# Editing a nanobody against Tetratricopeptide TPR_4

The target is Tetratricopeptide TPR_4 from Brevundimonas subvibrioides, possibly a single domain of it.

Target sequence: MPEGRWAKILDLASDRAVRRPEIYHATRSGRHPGKLERVKIWRAIGNLTRAGLLTHTRQGFLATDDGRRALREAHRGQNG

Starting nanobody, numbered sequentially like the target: EVQLVESGGGLVQAGGSLRLSCVASGIISSSDPLAWYRQPPGNERDWVATIVNGFTNYADSVKGRFTVSRDNAKNTLYLQMNSLEPEDTATYYCWDFDRDIWGQGTLVTVSS

Structure prediction before any mutation:
Amino acid sequence: MPEGRWAKILDLASDRAVRRPEIYHATRSGRHPGKLERVKIWRAIGNLTRAGLLTHTRQGFLATDDGRRALREAHRGQNG
Amino acid sequence: EVQLVESGGGLVQAGGSLRLSCVASGIISSSDPLAWYRQPPGNERDWVATIVNGFTNYADSVKGRFTVSRDNAKNTLYLQMNSLEPEDTATYYCWDFDRDIWGQGTLVTVSS
Repeated sequence: MPEGRWAKILDLASDRAVRRPEIYHATRSGRHPGKLERVKIWRAIGNLTRAGLLTHTRQGFLATDDGRRALREAHRGQNG
Repeated sequence: EVQLVESGGGLVQAGGSLRLSCVASGIISSSDPLAWYRQPPGNERDWVATIVNGFTNYADSVKGRFTVSRDNAKNTLYLQMNSLEPEDTATYYCWDFDRDIWGQGTLVTVSS
């Protein structure tokens, strides 16, 4: 699994739509992250969405086909 | 701390080509997603292209004309821009998804 907030978000959102609180709790660093960590996670969601890797549905955020491909390619890069 | 510095902008005639560079001051992995954005005068930043290892993706407005690539040995992201149009006029920024950091931008002006 590639490291980084972007990859964790896409992996979480690959099989089903997920909402912001679930993304925050699954991807935050540390036991007691500060307010800045939440801002960084929200910005990552927005940037992934603008890049076409994540989409916002009525049920939450879901990885697009492009998002899932990007995640797979990043994993291959870590292996070789 | 990683810093990003864009370069290669300038004035170019419509139909011309230009290559932008973005140099990272720290170590970045090929698995770290990097992107190009642009901000036309008086408008919001628009996504242009993304690269993650071998995966690339482009905004519809630039697909077929722009190519993103990276040289990991040089910690450098490139944007090759061909068949430039006046609508491509913007300040171009590189962006690191995971670190949420931006460069200061390089201005591209495409004249008729």

All structures here are computer models, and every binding outcome is a prediction drawn from them, not a measurement.

## Trial 1: Glycine 54 to arginine, phenylalanine 55 to lysine

The starting design served as the template, the best design so far. Both edits fell in CDR2, where Gly54 grazed the target's Glu73 and Phe55 lay against its Leu53, Asp66, Arg69, Ala70 and Glu73.

Honestly, the double mutant looked like a step backward in predicted binding. It had no reliable modeled placement on the target. Losing the aromatic ring may have hurt, but the two edits could not be separated.

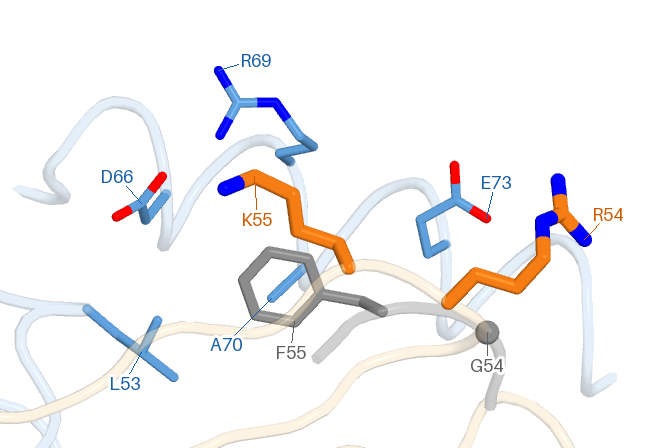
Glycine 54 to arginine and phenylalanine 55 to lysine near the target's Leu53, Asp66, Arg69, Ala70 and Glu73, with old side chains gray, new ones orange and target residues blue. The close-ups each come from a single predicted structure, whose polar contacts are dashed; the text goes by what most predictions agree on, which may be fewer bonds.

## Trial 2: Phenylalanine 55 to leucine

This time Phe55 changed alone, swapping the ring that spanned the target's Leu53 and Asp66-to-Glu73 helix for a smaller hydrophobic group.

Predicted engagement of the target waned, and the complex could not be modeled with confidence. Hydrophobicity alone was apparently not enough. A broad, flat ring probably covered this surface better than a branched chain could.

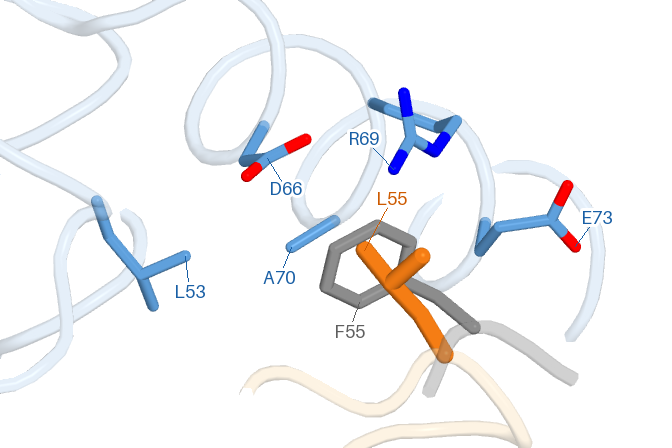
Phenylalanine 55 to leucine beside the target's Leu53, Asp66, Arg69, Ala70 and Glu73.

## Trial 3: Proline 33 to tyrosine

Pro33, in CDR1, rested against the target's Trp6. Relative to the template, tyrosine here seemed to disfavor complex formation in the model.

No trustworthy binding arrangement emerged. Aromatic rings often pair well with tryptophan, but this one may have been too bulky for the space.

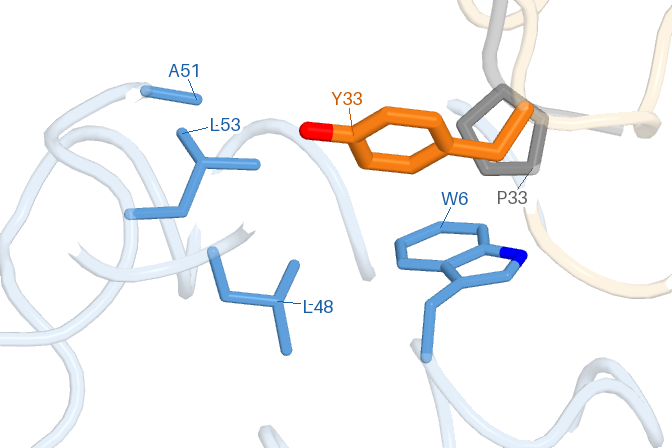
Proline 33 to tyrosine near the target's Trp6, Leu48, Ala51 and Leu53.

## Trial 4: Proline 33 to methionine, asparagine 53 to arginine

Pro33 touched the target's Trp6. The binder's Asn53, in CDR2, hydrogen-bonded to the target backbone at Glu73 and leaned on Glu73 and Gly77.

When both edits were introduced, predicted binding improved greatly, and this design became the template. Met33 kept the Trp6 contact and also reached the target's Leu53. Arg53 retained asparagine's contacts and added a hydrogen bond to the target's Ala74 backbone. Both longer, flexible side chains plausibly bridged gaps, though neither could be credited alone.

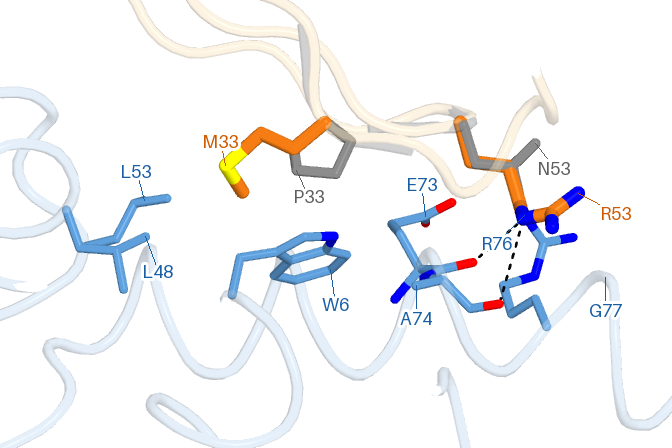
Proline 33 to methionine and asparagine 53 to arginine with the target's Trp6, Leu53, Glu73, Ala74 and Gly77.

## Trial 5: Aspartate 32 to proline

Asp32, in CDR1, had no consistent contact with the target. Honestly, the proline mutant looked like a wash in the predictions, so Asp32 stayed.

Pro32 met the target's Ala74, while the binder's Val52 traded the target's Trp6 for Glu73. Contacts seemed to be reshuffled without net benefit.

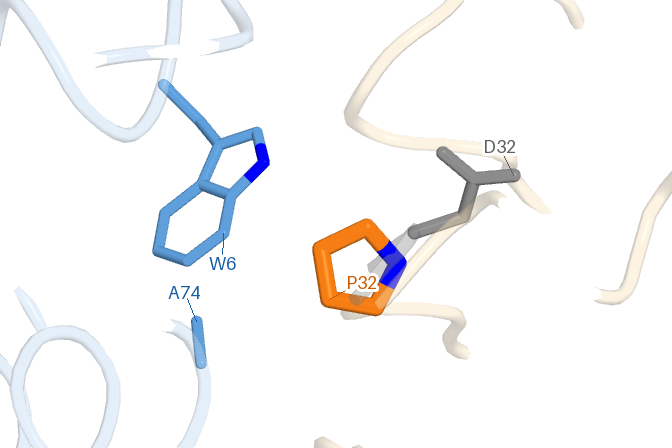
Aspartate 32 to proline near the target's Trp6 and Ala74.

## Trial 6: Methionine 33 to phenylalanine

Met33 lay against the target's Trp6 and Leu53. Modeled engagement by the phenylalanine variant fell sharply.

The binder found no dependable position. Together with the tyrosine result, this suggested a space that accepts a slender, bendable chain more readily than a rigid ring.

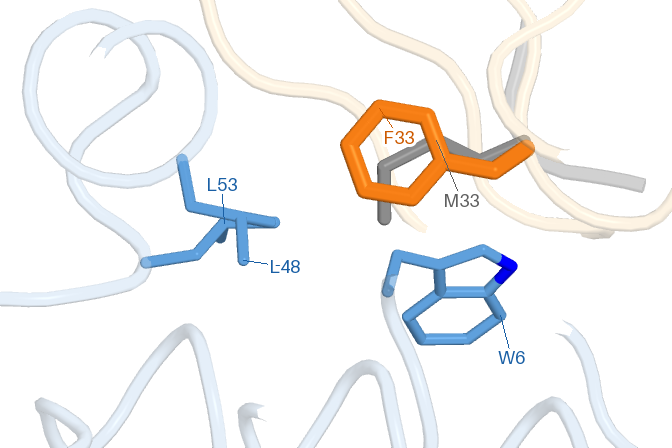
Methionine 33 to phenylalanine among the target's Trp6, Leu48 and Leu53.

## Trial 7: Phenylalanine 97 to valine

Phe97, in CDR3, nestled among the target's Trp6, Ala44, Asn47 and Leu48. Relative to the template, valine was predicted to disfavor complex formation.

Of those partners, Val97 reached only Ala44. It was probably too short to fill the site, and new contacts elsewhere, including the binder's Trp95 with the target's Arg43, did not compensate.

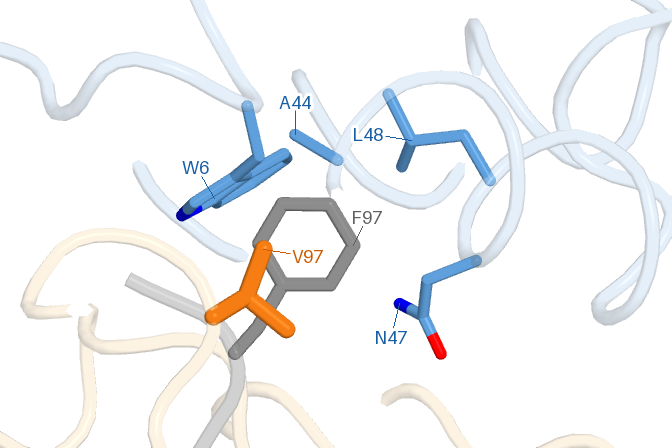
Phenylalanine 97 to valine among the target's Trp6, Ala44, Asn47 and Leu48.

## Trial 8: Aspartate 98 to tryptophan

Asp98, in CDR3, sat against the target's Gly4 and Arg5 and hydrogen-bonded to the backbone of Arg5 and Trp6. When tryptophan was introduced, predicted binding declined steeply.

No convincing complex formed in the model. A small carboxylate is well suited to accepting hydrogen bonds from backbone NH groups at the start of a helix, a job that a bulky indole could hardly take over.

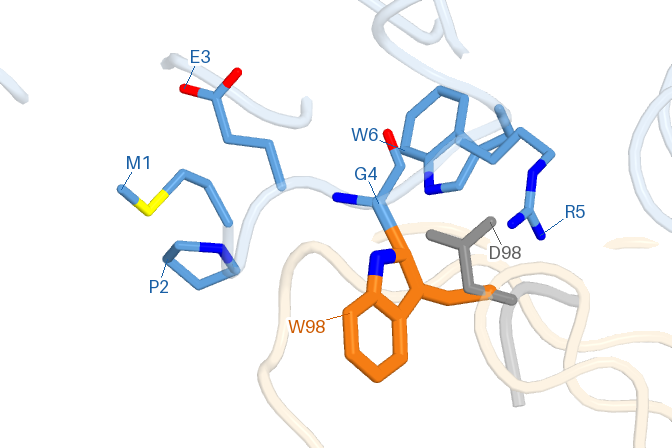
Aspartate 98 to tryptophan beside the target's Met1 through Trp6.

## Trial 9: Phenylalanine 55 to arginine, asparagine 57 to tyrosine

Phe55 covered the target's Leu53 and the helix around Ala70, while Asn57, also in CDR2, hydrogen-bonded to the target's Ala51 backbone.

Honestly, this mutant looked like a big step backward computationally, and its placement was uncertain. Arginine might have paired with the target's Asp66 or Glu73, but the result fit a preference for phenylalanine there. Tyr57 may have shared the blame.

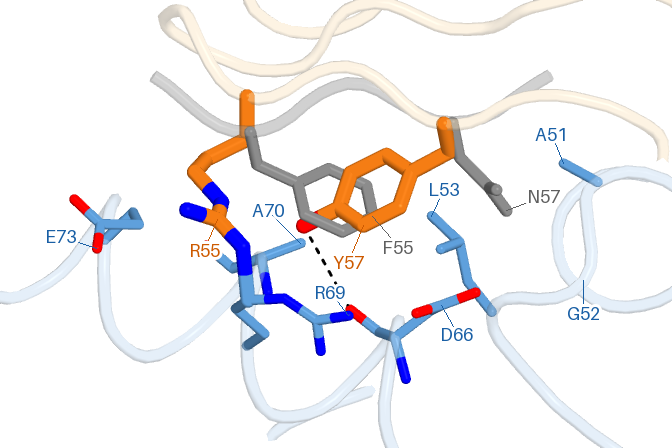
Phenylalanine 55 to arginine and asparagine 57 to tyrosine near the target's Ala51, Leu53, Asp66, Arg69, Ala70 and Glu73.

## Trial 10: Glycine 54 to serine

Gly54, with no side chain, only brushed the target's Glu73. Predicted engagement by the serine variant intensified, and the edit entered the template.

Ser54 hydrogen-bonded to Glu73 through both its backbone and its side chain, although the binder's Arg53 lost its bond to the target's Ala74. A small hydroxyl probably suited the nearby carboxylate without crowding the loop.

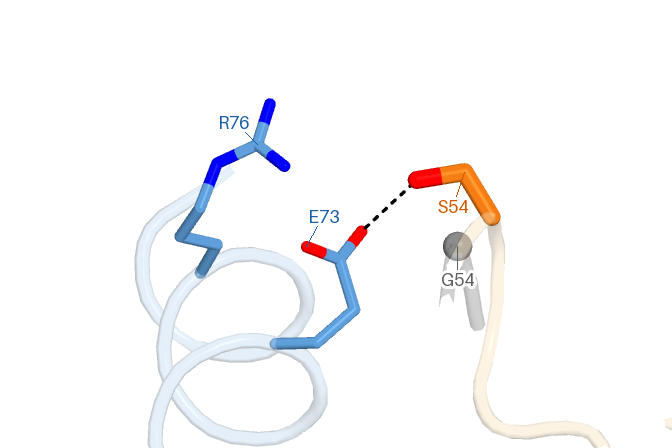
Glycine 54 to serine near the target's Glu73 and Arg76.

## Trial 11: Phenylalanine 97 to tryptophan

In this template, Phe97 touched the target's Trp6, Asn47 and Leu48. Relative to it, tryptophan seemed to strongly disfavor the modeled complex.

Trp97 kept those partners and added Ala44. However, the binder's Trp95 lost the target's Arg43 and Asn47, and Ser54 lost its backbone bond to Glu73. The larger ring may have made room for itself at the expense of the wider interface.

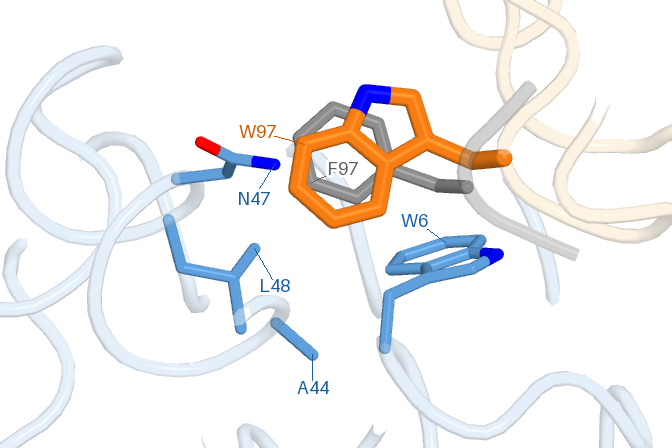
Phenylalanine 97 to tryptophan among the target's Trp6, Ala44, Asn47 and Leu48.

## Trial 12: Methionine 33 to isoleucine, aspartate 98 to methionine

Both old residues met the target's Trp6: Met33 pressed against it and Leu53, and Asp98 hydrogen-bonded to it. When the two edits went in, predicted binding dropped heavily.

The model offered no credible complex. Losing the carboxylate could account for that, as in trial 8, but the stiffer, branched isoleucine might also have fit poorly.

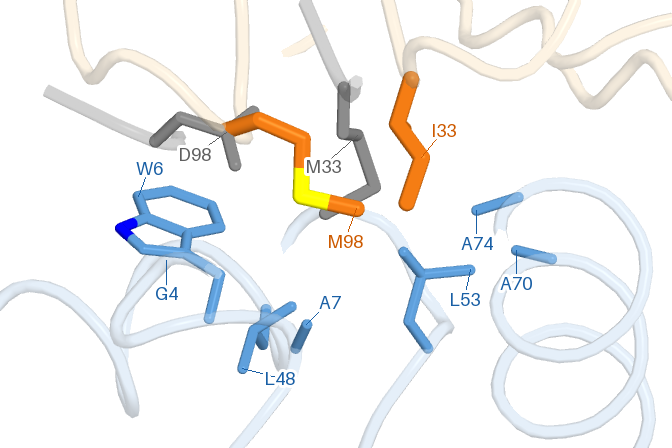
Methionine 33 to isoleucine and aspartate 98 to methionine near the target's Gly4, Trp6, Leu48 and Leu53.

## Trial 13: Phenylalanine 55 to isoleucine, tryptophan 95 to glutamine

Phe55 lay along the target's Asp66, Arg69, Ala70 and Glu73, and Trp95, in CDR3, against its Arg43 and Asn47. Honestly, the pair looked like a major setback for predicted binding.

Ile55 no longer reached Asp66, Gln95 scarcely met Asn47, and the binder's framework Tyr37 lost Asn47 too. Giving up broad aromatic surfaces was the likely cost, with each edit's share unknown.

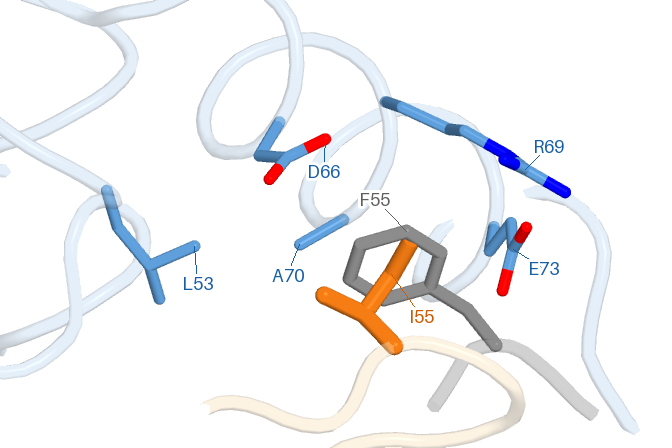
Phenylalanine 55 to isoleucine, one of this trial's edits, beside the target's Leu53, Asp66, Arg69, Ala70 and Glu73.

## Trial 14: Threonine 50 to serine

Thr50, in CDR2, made only glancing contact with the target's Ala51. Modeled engagement by the serine variant persisted essentially unchanged, and the template kept threonine.

Ser50 was just as marginal, so the missing methyl group probably mattered little, even though some other CDR2 contacts slipped.

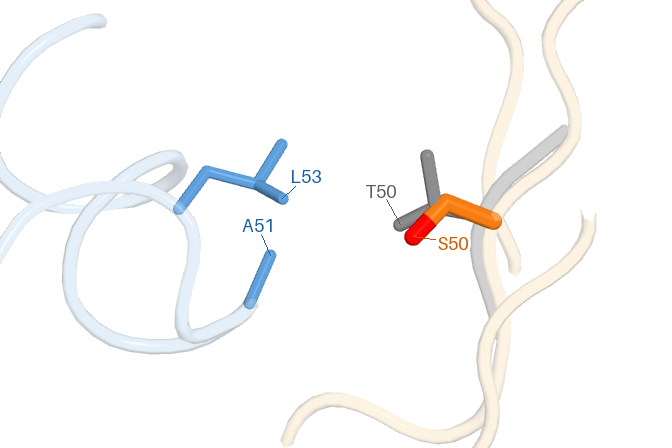
Threonine 50 to serine near the target's Ala51 and Leu53.

## Trial 15: Valine 52 to lysine, asparagine 57 to serine

Val52, in CDR2, was tucked against the target's Ala70, Glu73 and Ala74, and Asn57 now hydrogen-bonded to its Asp66. Relative to the template, these edits were predicted to heavily disfavor complex formation.

The binder could not be placed reliably. A long, charged lysine may have sat badly against the alanines, or serine may have fallen short of Asp66.

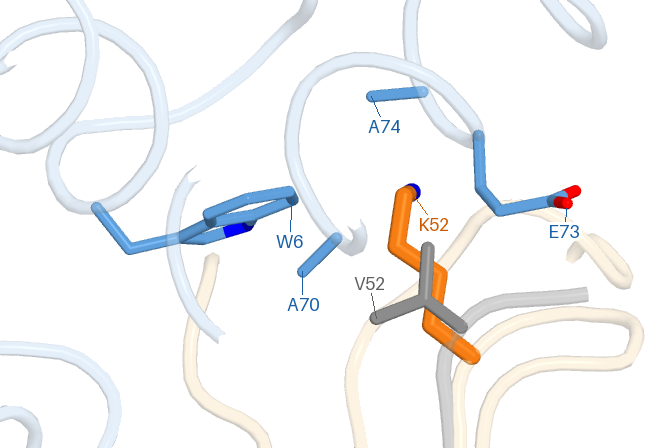
Valine 52 to lysine, one of this trial's edits, near the target's Trp6, Ala70, Glu73 and Ala74.

## Trial 16: Aspartate 100 to asparagine

Asp100, in CDR3, formed a salt bridge with the target's Arg5. When asparagine was introduced, predicted binding held steady, and the edit was not kept.

Asn100 hydrogen-bonded to the target's Lys40 backbone instead. Either aspartate's salt bridge contributed little, or this bond and new CDR2 contacts offset its loss.

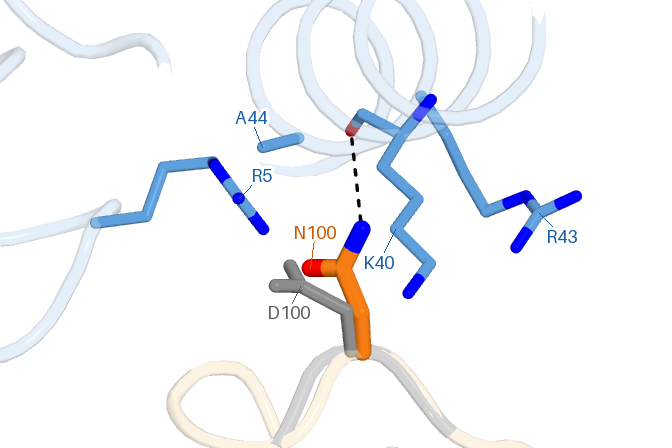
Aspartate 100 to asparagine near the target's Arg5, Lys40, Arg43 and Ala44.

## Trial 17: Arginine 53 to phenylalanine

The binder's Arg53 rested on the target's Glu73 and Gly77. Honestly, the phenylalanine mutant looked like a step backward in the model.

Phe53 kept both partners and added Ala74, but neighboring Ser54 lost its backbone bond to Glu73. This helix end, with its exposed carbonyls and nearby carboxylate, probably suited a positive hydrogen-bond donor better than a nonpolar ring.

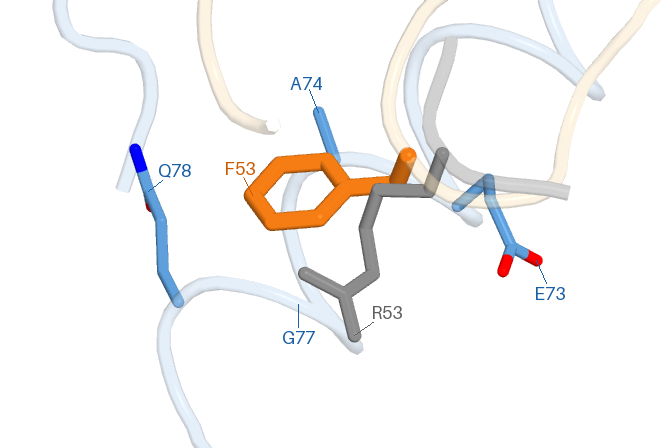
Arginine 53 to phenylalanine beside the target's Glu73, Ala74, Gly77 and Gln78.

## Trial 18: Aspartate 100 to glutamate

Asp100 was still paired with the target's Arg5, and this edit kept its charge while lengthening it by one carbon. Predicted engagement by the variant grew stronger, making it the new template.

Glu100 kept the salt bridge and also lay against Arg5, while the binder's Arg53 regained hydrogen bonds to the target's Glu73 and Ala74 backbone. Since removing the charge had changed little, the extra reach may have been what counted.

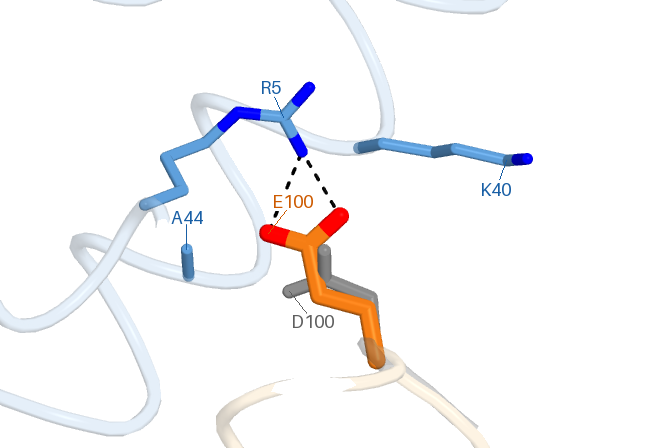
Aspartate 100 to glutamate near the target's Arg5, Lys40 and Ala44.

## Trial 19: Phenylalanine 97 to proline

Phe97 remained against the target's Trp6, Asn47 and Leu48. Relative to the template, proline seemed to greatly disfavor complex formation in the prediction.

Pro97 only skimmed Trp6, and the binder's Tyr37 no longer rested on the target's Asn47. Proline likely left the site underfilled, as valine had, and may also have bent CDR3.

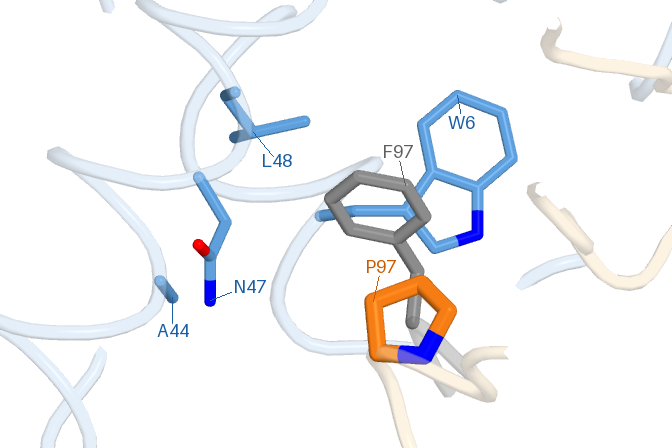
Phenylalanine 97 to proline among the target's Trp6, Ala44, Asn47 and Leu48.

## The best design and what this target favors

The best design came from trial 18 and carried four edits: proline 33 to methionine, asparagine 53 to arginine, glycine 54 to serine and aspartate 100 to glutamate. It was predicted to bind far better than the start, with a confidently modeled interface.

Final sequence: EVQLVESGGGLVQAGGSLRLSCVASGIISSSDMLAWYRQPPGNERDWVATIVRSFTNYADSVKGRFTVSRDNAKNTLYLQMNSLEPEDTATYYCWDFDREIWGQGTLVTVSS

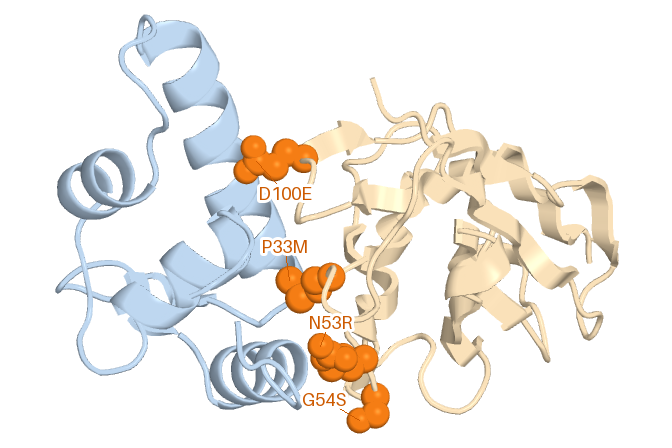
The whole final complex, with the target pale blue, the binder pale orange and side chains that differ from the start as orange spheres.

The predictions favored closely fitted hydrophobic side chains at three binder positions. Phenylalanine suited position 55, across the target's Leu53 and the helix around Ala70, and position 97, among its Trp6, Asn47 and Leu48. Flexible methionine suited position 33, between the target's Trp6 and Leu53, although it arrived together with Arg53.

Around these, the predictions favored polar partners. The binder's Arg53 bonded to the target backbone at Glu73, Ala74 and Arg76, and its small Ser54 to Glu73. In CDR3, Asp98 bonded to the target's Trp6, and Glu100 paired with its Arg5.

The binder's Val52, Asn57 and Trp95 looked worth keeping, but were changed only in paired edits. Its framework Tyr37 and Trp102 met the target's Asn47, and Trp47 met Arg50 and Ala51, all untested. Positions 32 and 50 each tolerated the one change tried.

The predictions argued against aromatic rings at binder positions 33 and 53, hydrophobic replacements for Asp98, aliphatic or charged replacements for Phe55, and either shrinking or enlarging Phe97. Above all, they favored side chains that fit their own site while leaving the rest of the interface in place.